# Mutating a nanobody against a RovC-like DNA binding domain protein

The target was the T6SS transcription factor RovC-like DNA binding domain-containing protein from Alphaproteobacteria.

Target sequence: MSQFLDEPPQSEGLTDYDREHMKLYLRLLDAARDGADWREAARILFGVDPDAEPTRYQRMHDTHLARARWMSETGYRLLANEKQPHQP

Starting nanobody, numbered sequentially rather than by an antibody scheme: QVQLVETGGGLVQAGGSLRLSCATSGFTSLVILSGWYRQAPGKERELVASIYIFGNINYADSVKGRFTISRDNAKNTISLEMNSLKPDDTAVYYCNIVEDGDPDRENWGQGTQVTVSS

The predicted pose of the binder on its target:
Amino acid sequence: MSQFLDEPPQSEGLTDYDREHMKLYLRLLDAARDGADWREAARILFGVDPDAEPTRYQRMHDTHLARARWMSETGYRLLANEKQPHQP
Amino acid sequence: QVQLVETGGGLVQAGGSLRLSCATSGFTSLVILSGWYRQAPGKERELVASIYIFGNINYADSVKGRFTISRDNAKNTISLEMNSLKPDDTAVYYCNIVEDGDPDRENWGQGTQVTVSS
Repeated sequence: MSQFLDEPPQSEGLTDYDREHMKLYLRLLDAARDGADWREAARILFGVDPDAEPTRYQRMHDTHLARARWMSETGYRLLANEKQPHQP
Repeated sequence: QVQLVETGGGLVQAGGSLRLSCATSGFTSLVILSGWYRQAPGKERELVASIYIFGNINYADSVKGRFTISRDNAKNTISLEMNSLKPDDTAVYYCNIVEDGDPDRENWGQGTQVTVSS
């Protein structure tokens, strides 16, 4: 069974799911930058057969990519602002 | 535990260049932020440059256009290329990383001294 939800939880803040799937988000962004088709990305990154349930798996891919884009544009600040190093 | 080793500092004349390097190891979680910081005598440590997990880069206003941060994830190194150096850049330079989850916020290396003569 896939360890991925069909859609990532939606939140204005970071979720536990986001923290557990940060590498997936990075890989989705890389694949999108390289012009990969969603079927290829779904097969490789989610480990699913995109032809078995194309509507479901396209939505899975698209919602995770959208969350990844939000992470790269906005959500990354939530990680950094709470973790900034202190003076020695 | 996280280990940080800074190298590349030295004495350089104003207008010169240096390249700092930071070897990182011992982290157990995903690195979400990497950065270079500096501290001059009698001053507080200040952020010089940072690079986030998704590649976003920030610079202090005082170094914009002169310094470039980069990261090599395969080598676990963080670099700071410093050009057009000024006496005001004189400081001990430190690198640091922030891990997701349980970061070691108080773990600093020895730093590397940069001294810029006029």

The structures and binding outcomes below are a computer model's predictions, not measurements.

## Design 1: T28S and Y52F

In the starting nanobody, the initial template, Thr28 in CDR1 had no steady partner, while Tyr52 in CDR2 rested against target Tyr76 and Ala80. Given T28S and Y52F, the variant was expected to fall short of the template in binding. It could not be placed reliably on the target, so the loss could not be traced to either the missing methyl or the missing hydroxyl.

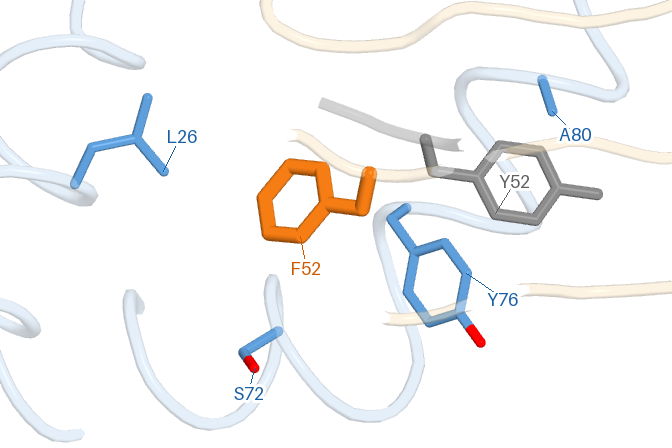
Y52F with target Leu26, Ser72, Tyr76 and Ala80, showing the old side chain in gray, the new in orange and target residues in blue. Here and below, any dashes link polar atoms that lie close in one sampled model; the text goes by what most predictions agree on, which may be fewer bonds.

## Design 2: N56V and V98F

Binder Asn56 hydrogen-bonded to the target's Ser72 backbone and touched its Tyr76, while Val98 in CDR3 met target Lys83. With N56V and V98F applied, predicted binding was reduced. No dependable pose emerged. Valine's side chain cannot hydrogen-bond, a plausible cost, though the added bulk at 98 may also have mattered.

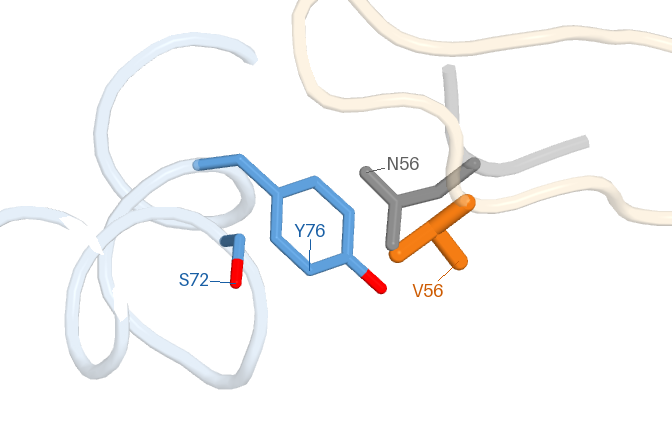
N56V beside target Ser72 and Tyr76.

## Design 3: Y52L and F54L

Leucine replaced both Tyr52 and Phe54, whose ring sat among target Met22, Tyr25, Leu26, Leu29, Met71 and Ser72. Modelled binding, given these mutations, dropped sharply, and the pose was uncertain. Leucine is hydrophobic but probably could not cover the surface that two aromatic rings had.

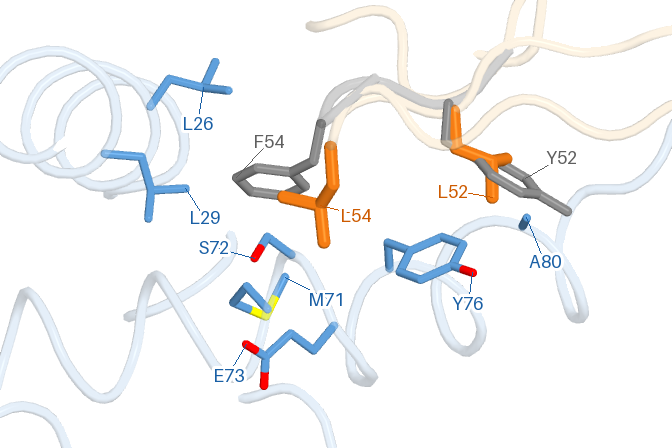
F54L and Y52L laid onto the template's pose, with target Leu26, Leu29, Met71 and Tyr76.

## Design 4: Y52F and D102R

Y52F removed the hydroxyl from the ring beside target Tyr76, and D102R reversed a CDR3 charge that had no steady contact. The computed consequence was that binding worsened. Without a trustworthy pose, the contacts offered no explanation.

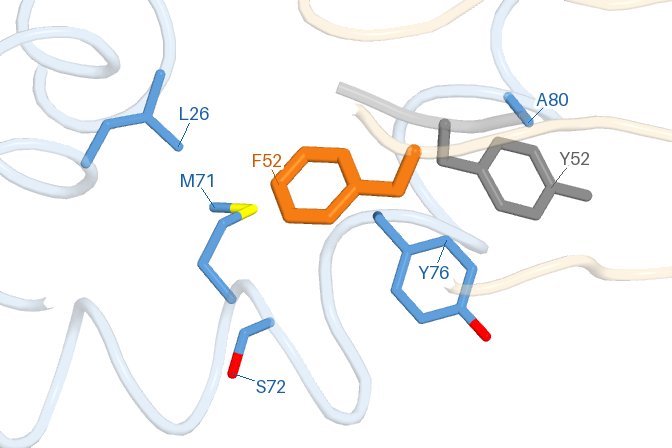
Y52F near target Met71, Ser72, Tyr76 and Ala80.

## Design 5: N56V, D102S and R105L

Binder Asn56 bonded to target Ser72, Asp102 had no regular partner, and Arg105 in CDR3 only grazed target Glu82, Lys83 and Pro85. Replacing all three seemed to diminish predicted affinity greatly. The model found no convincing placement. Both N56V designs gave up the same hydrogen bond, but neither tested that loss alone.

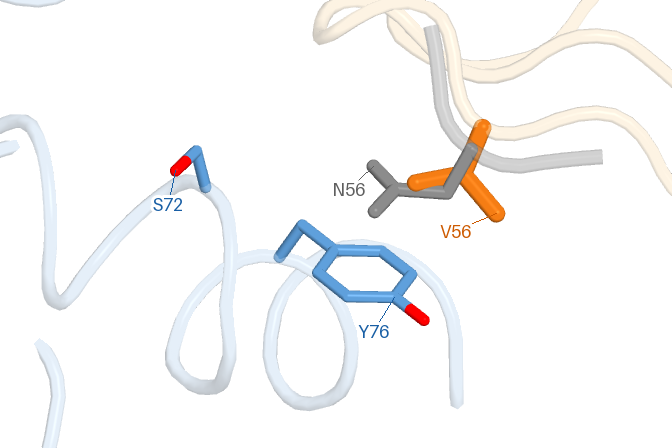
N56V with target Ser72 and Tyr76.

## Design 6: Y52V and I53V

In CDR2, Tyr52 leaned on target Tyr76 and Ala80, and Ile53 on target Leu26. Given valine at both positions, the variant was expected to bind far less well than the template. Its pose was unresolved, but shrinking adjacent side chains likely removed hydrophobic contact.

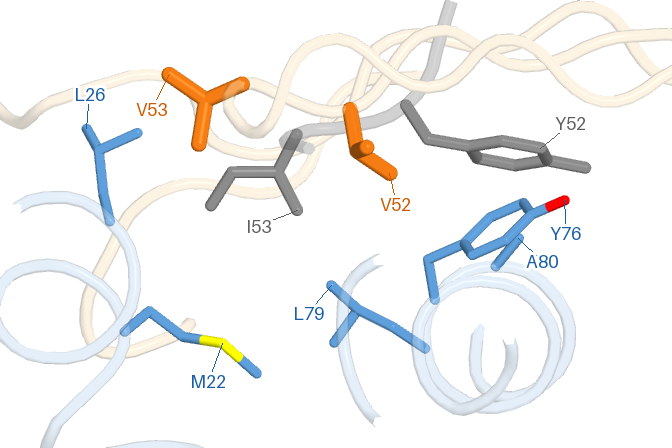
Y52V and I53V with target Met22, Leu26, Tyr76, Leu79 and Ala80.

## Design 7: Y52F and P103S

The ring facing target Tyr76 and Ala80 again lost its hydroxyl, while Pro103 in CDR3, which made no lasting contact, became serine. With both applied, computed binding was reduced. No reliable pose showed why, although losing proline can loosen a loop.

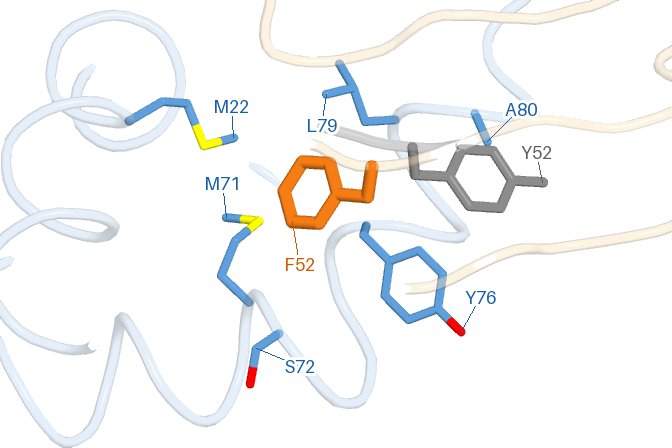
Y52F among target Met22, Met71, Tyr76 and Leu79.

## Design 8: Y52L and N96Y

Y52L took away the ring next to target Tyr76, and N96Y enlarged a CDR3 residue with no steady contact. Predicted binding, given this pair, fell steeply, with no settled pose. Every design lacking a ring at 52 had suffered a large loss, suggesting that the ring mattered, although each carried a second mutation.

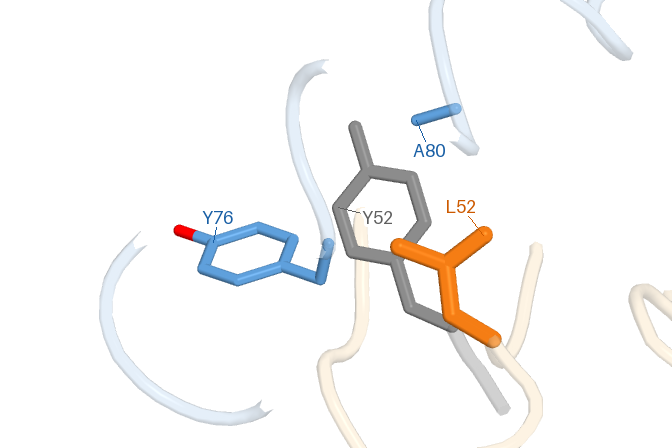
Y52L beside target Tyr76 and Ala80.

## Design 9: Y52F, N58D and D100E

Binder Tyr52 touched target Tyr76 and Ala80, Asn58 in CDR2 had no steady partner, and Asp100 in CDR3 formed a salt bridge with target Arg19. The modelled result of the three mutations was that binding improved greatly, and this became the template.

The nanobody shifted, seating Phe52 among target Met22, Met71, Tyr76 and Leu79. Asp58 formed a salt bridge with target Arg77. Glu100 lay against target Glu20 and hydrogen-bonded to the backbone of target Met22 and Lys23. Elsewhere, binder Leu33 reached target Leu79 and Ala80, framework Tyr37 bonded to that alanine's backbone, and binder Leu30 left target Met22.

Phenylalanine suits such a greasy patch, yet Y52F had appeared in three losing designs. It may have fitted only alongside the new charge pair or glutamate's longer reach, so the credit belonged to the combination.

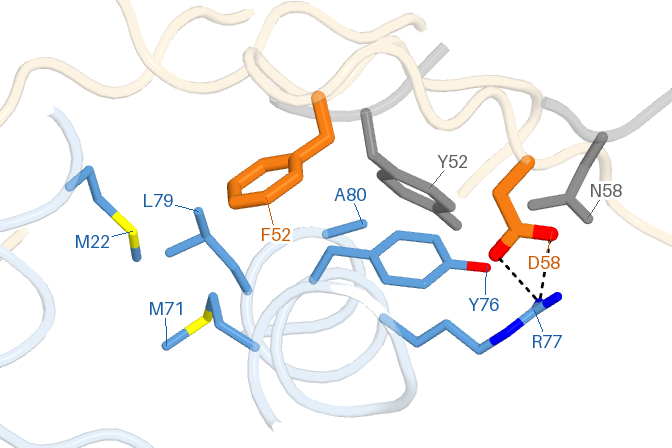
Y52F and N58D with target Met22, Met71, Tyr76, Arg77 and Leu79.

## Design 10: I53V and P103S

In the new template, Ile53 contacted target Leu26 and Pro103 brushed target Arg19. I53V and P103S seemed to leave predicted affinity about intact, and neither was carried forward. Val53 scarcely reached the leucine, Ser103 still only brushed the arginine, and framework Gln39 gained a hydrogen bond to target Gln87. These small changes may have offset each other.

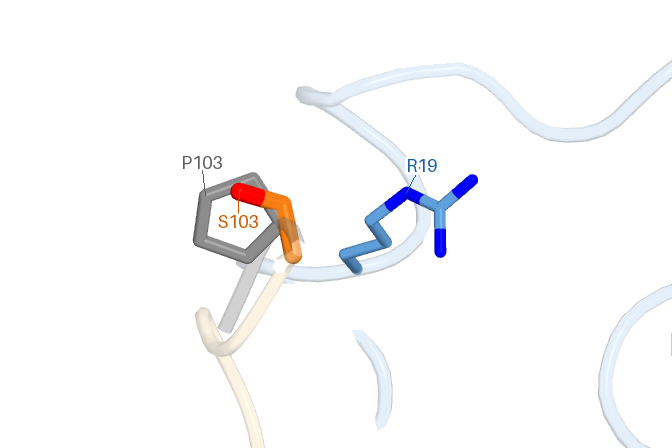
P103S beside target Arg19.

## Design 11: L33P and F52L

Leu33 in CDR1 covered target Leu79 and Ala80, and Phe52 filled the patch around target Met22 and Met71. Given L33P and F52L, binding was expected to fall far short of the template's. No credible pose was found. Proline may have distorted the backbone, and leucine again removed the ring at 52.

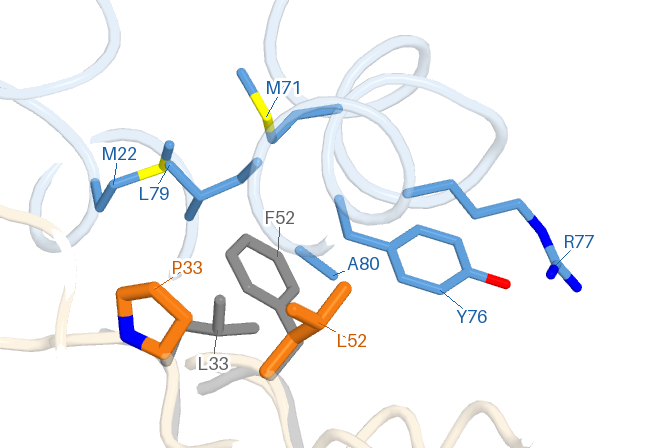
F52L and L33P laid onto the template's pose, with target Met22, Met71, Tyr76, Leu79 and Ala80.

## Design 12: E100W and D104E

Binder Glu100 held the backbone of target Met22 and Lys23, while Asp104 skimmed target Gln84. With E100W and D104E applied, modelled binding was greatly reduced, and the placement was unreliable. Bulky tryptophan cannot accept hydrogen bonds as a carboxylate does, making it the likelier cause, though it was not tested alone.

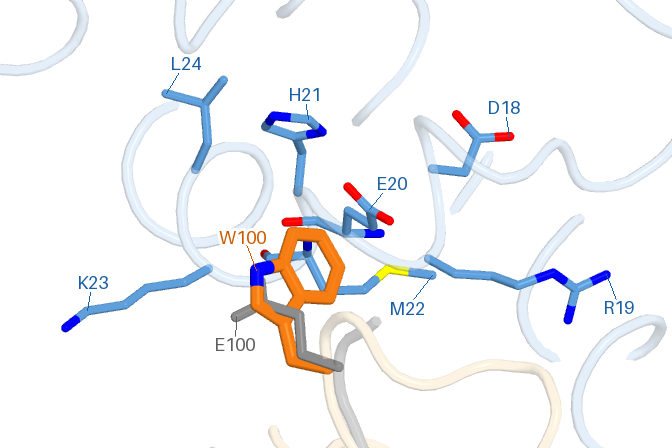
E100W laid onto the template's pose, with target Arg19, Glu20, Met22 and Lys23.

## Design 13: P103S and E106S

Both CDR3 residues made only glancing contacts, Pro103 with target Arg19 and Glu106 with target Gln84 and Pro85. Predicted binding, given the two serines, rose, and this became the template. Ser103 now rested against target Arg19, while Ser106 had no steady partner. The loop may have settled more comfortably, but P103S had brought no gain in its earlier pairings, so context probably mattered.

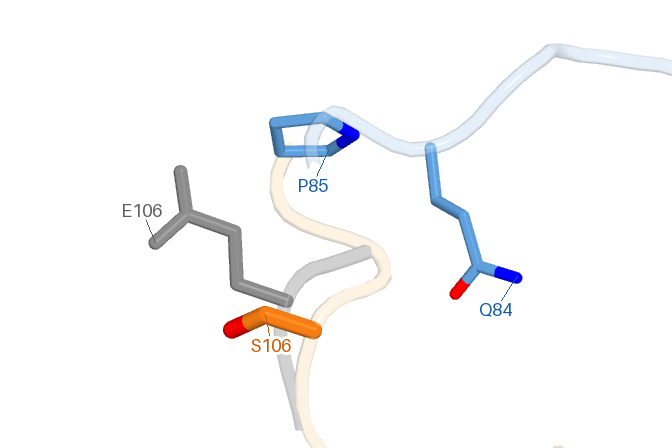
E106S with target Gln84 and Pro85.

## Design 14: F54Y and G101Y

Binder Phe54 nestled among target Tyr25, Leu26, Leu29, Met71 and Ser72, and Gly101 shared a backbone-to-backbone hydrogen bond with target Arg19. Tyrosine at both sites had a large computed effect: binding worsened.

The pose shifted. Tyr54 hydrogen-bonded to the target's Asp30 and Leu26 backbone and touched its Leu26, Leu29 and Arg33, leaving its other partners. Tyr101 lost the backbone bond and merely grazed target Lys23. Some contacts formed elsewhere, but binder Leu30, Ile32 and Arg45 each lost one. The hydroxyl may have drawn the ring toward polar partners, and position 101 may have needed glycine's flexibility.

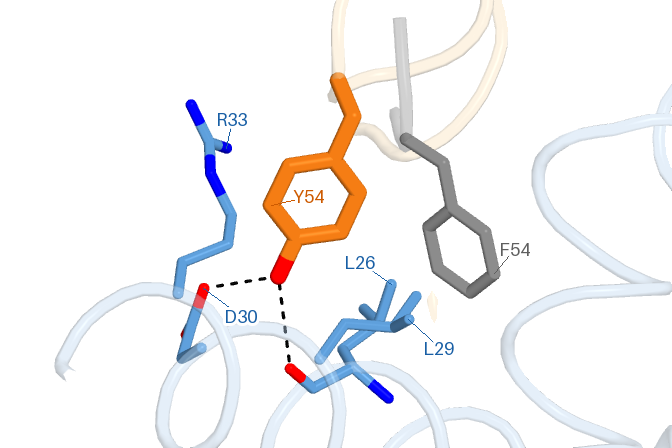
F54Y with target Leu26, Leu29, Asp30 and Arg33, the old binder laid onto the new pose.

## Design 15: N56P and D58H

Binder Asn56 bonded to the backbone of target Ser72, and Asp58 paired with target Arg77. N56P and D58H appeared to cut predicted affinity severely. Both new residues touched target Tyr76, and His58 also met target Arg77, but the hydrogen bond and salt bridge were gone. Simple contact apparently could not replace those polar links.

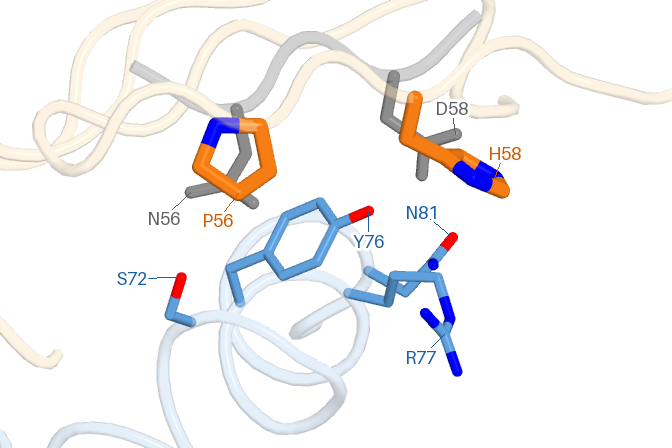
D58H and N56P with target Ser72, Tyr76, Arg77 and Asn81.

## Design 16: S50Y, G101K and R105Y

Ser50 in CDR2 hardly reached target Ala80, and Gly101 bonded to target Arg19. Binder Arg105 now hydrogen-bonded to the target's Leu79 backbone and lay along its Gln84. Given these three mutations, the variant was expected to trail the template's binding by a wide margin.

Tyr50 met target Tyr76 and Ala80, and Tyr105 touched target Lys83 and Gln84, bonding to the former's backbone. However, Lys101 had no steady partner, and binder Leu33, Arg45 and Phe52 lost target Leu79, Pro88 and Met71, respectively. The added bulk may have disturbed the existing fit.

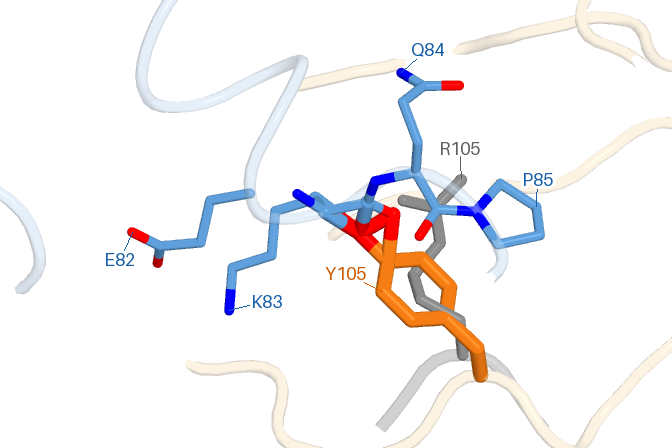
R105Y with target Glu82, Lys83, Gln84 and Pro85, the old binder laid onto the new pose.

## What this target wants from a binder

Design 13 was the best overall, carrying Y52F, N58D, D100E, P103S and E106S, and was predicted to bind far better than the start.

Final sequence: QVQLVETGGGLVQAGGSLRLSCATSGFTSLVILSGWYRQAPGKERELVASIFIFGNIDYADSVKGRFTISRDNAKNTISLEMNSLKPDDTAVYYCNIVEEGDSDRSNWGQGTQVTVSS

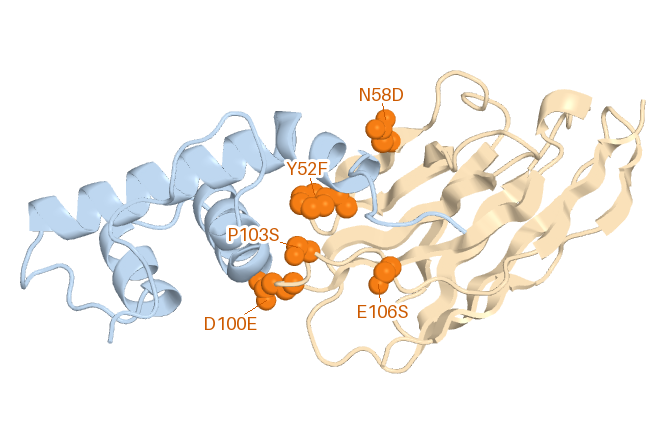
The final complex, with the target pale blue, the binder pale orange and side chains that differ from the start as orange spheres.

The predictions favored a hydrophobic center, with binder Phe52 and Phe54 against the target helices bearing Met22, Leu26, Leu29, Met71, Tyr76 and Leu79, supported by binder Ile32 and Leu33. Around it they favored specific polar links: Asn56 to the target's Ser72 backbone, Asp58 to its Arg77, Glu100 to its Met22 and Lys23 backbone, Gly101 to its Arg19 backbone, and Arg105 to its Leu79 backbone. Serines at binder positions 103 and 106 helped as a pair, and valine at 53 was tolerated alongside P103S.

They disfavored designs with an aliphatic residue at 52, leucine or tyrosine at 54, proline at 33, bulky replacements at 100 or 101, or broken polar links at 56 and 58. Every design changed several residues, so these preferences are inferred from combinations, and Phe52 itself was favored only once Asp58 and Glu100 accompanied it.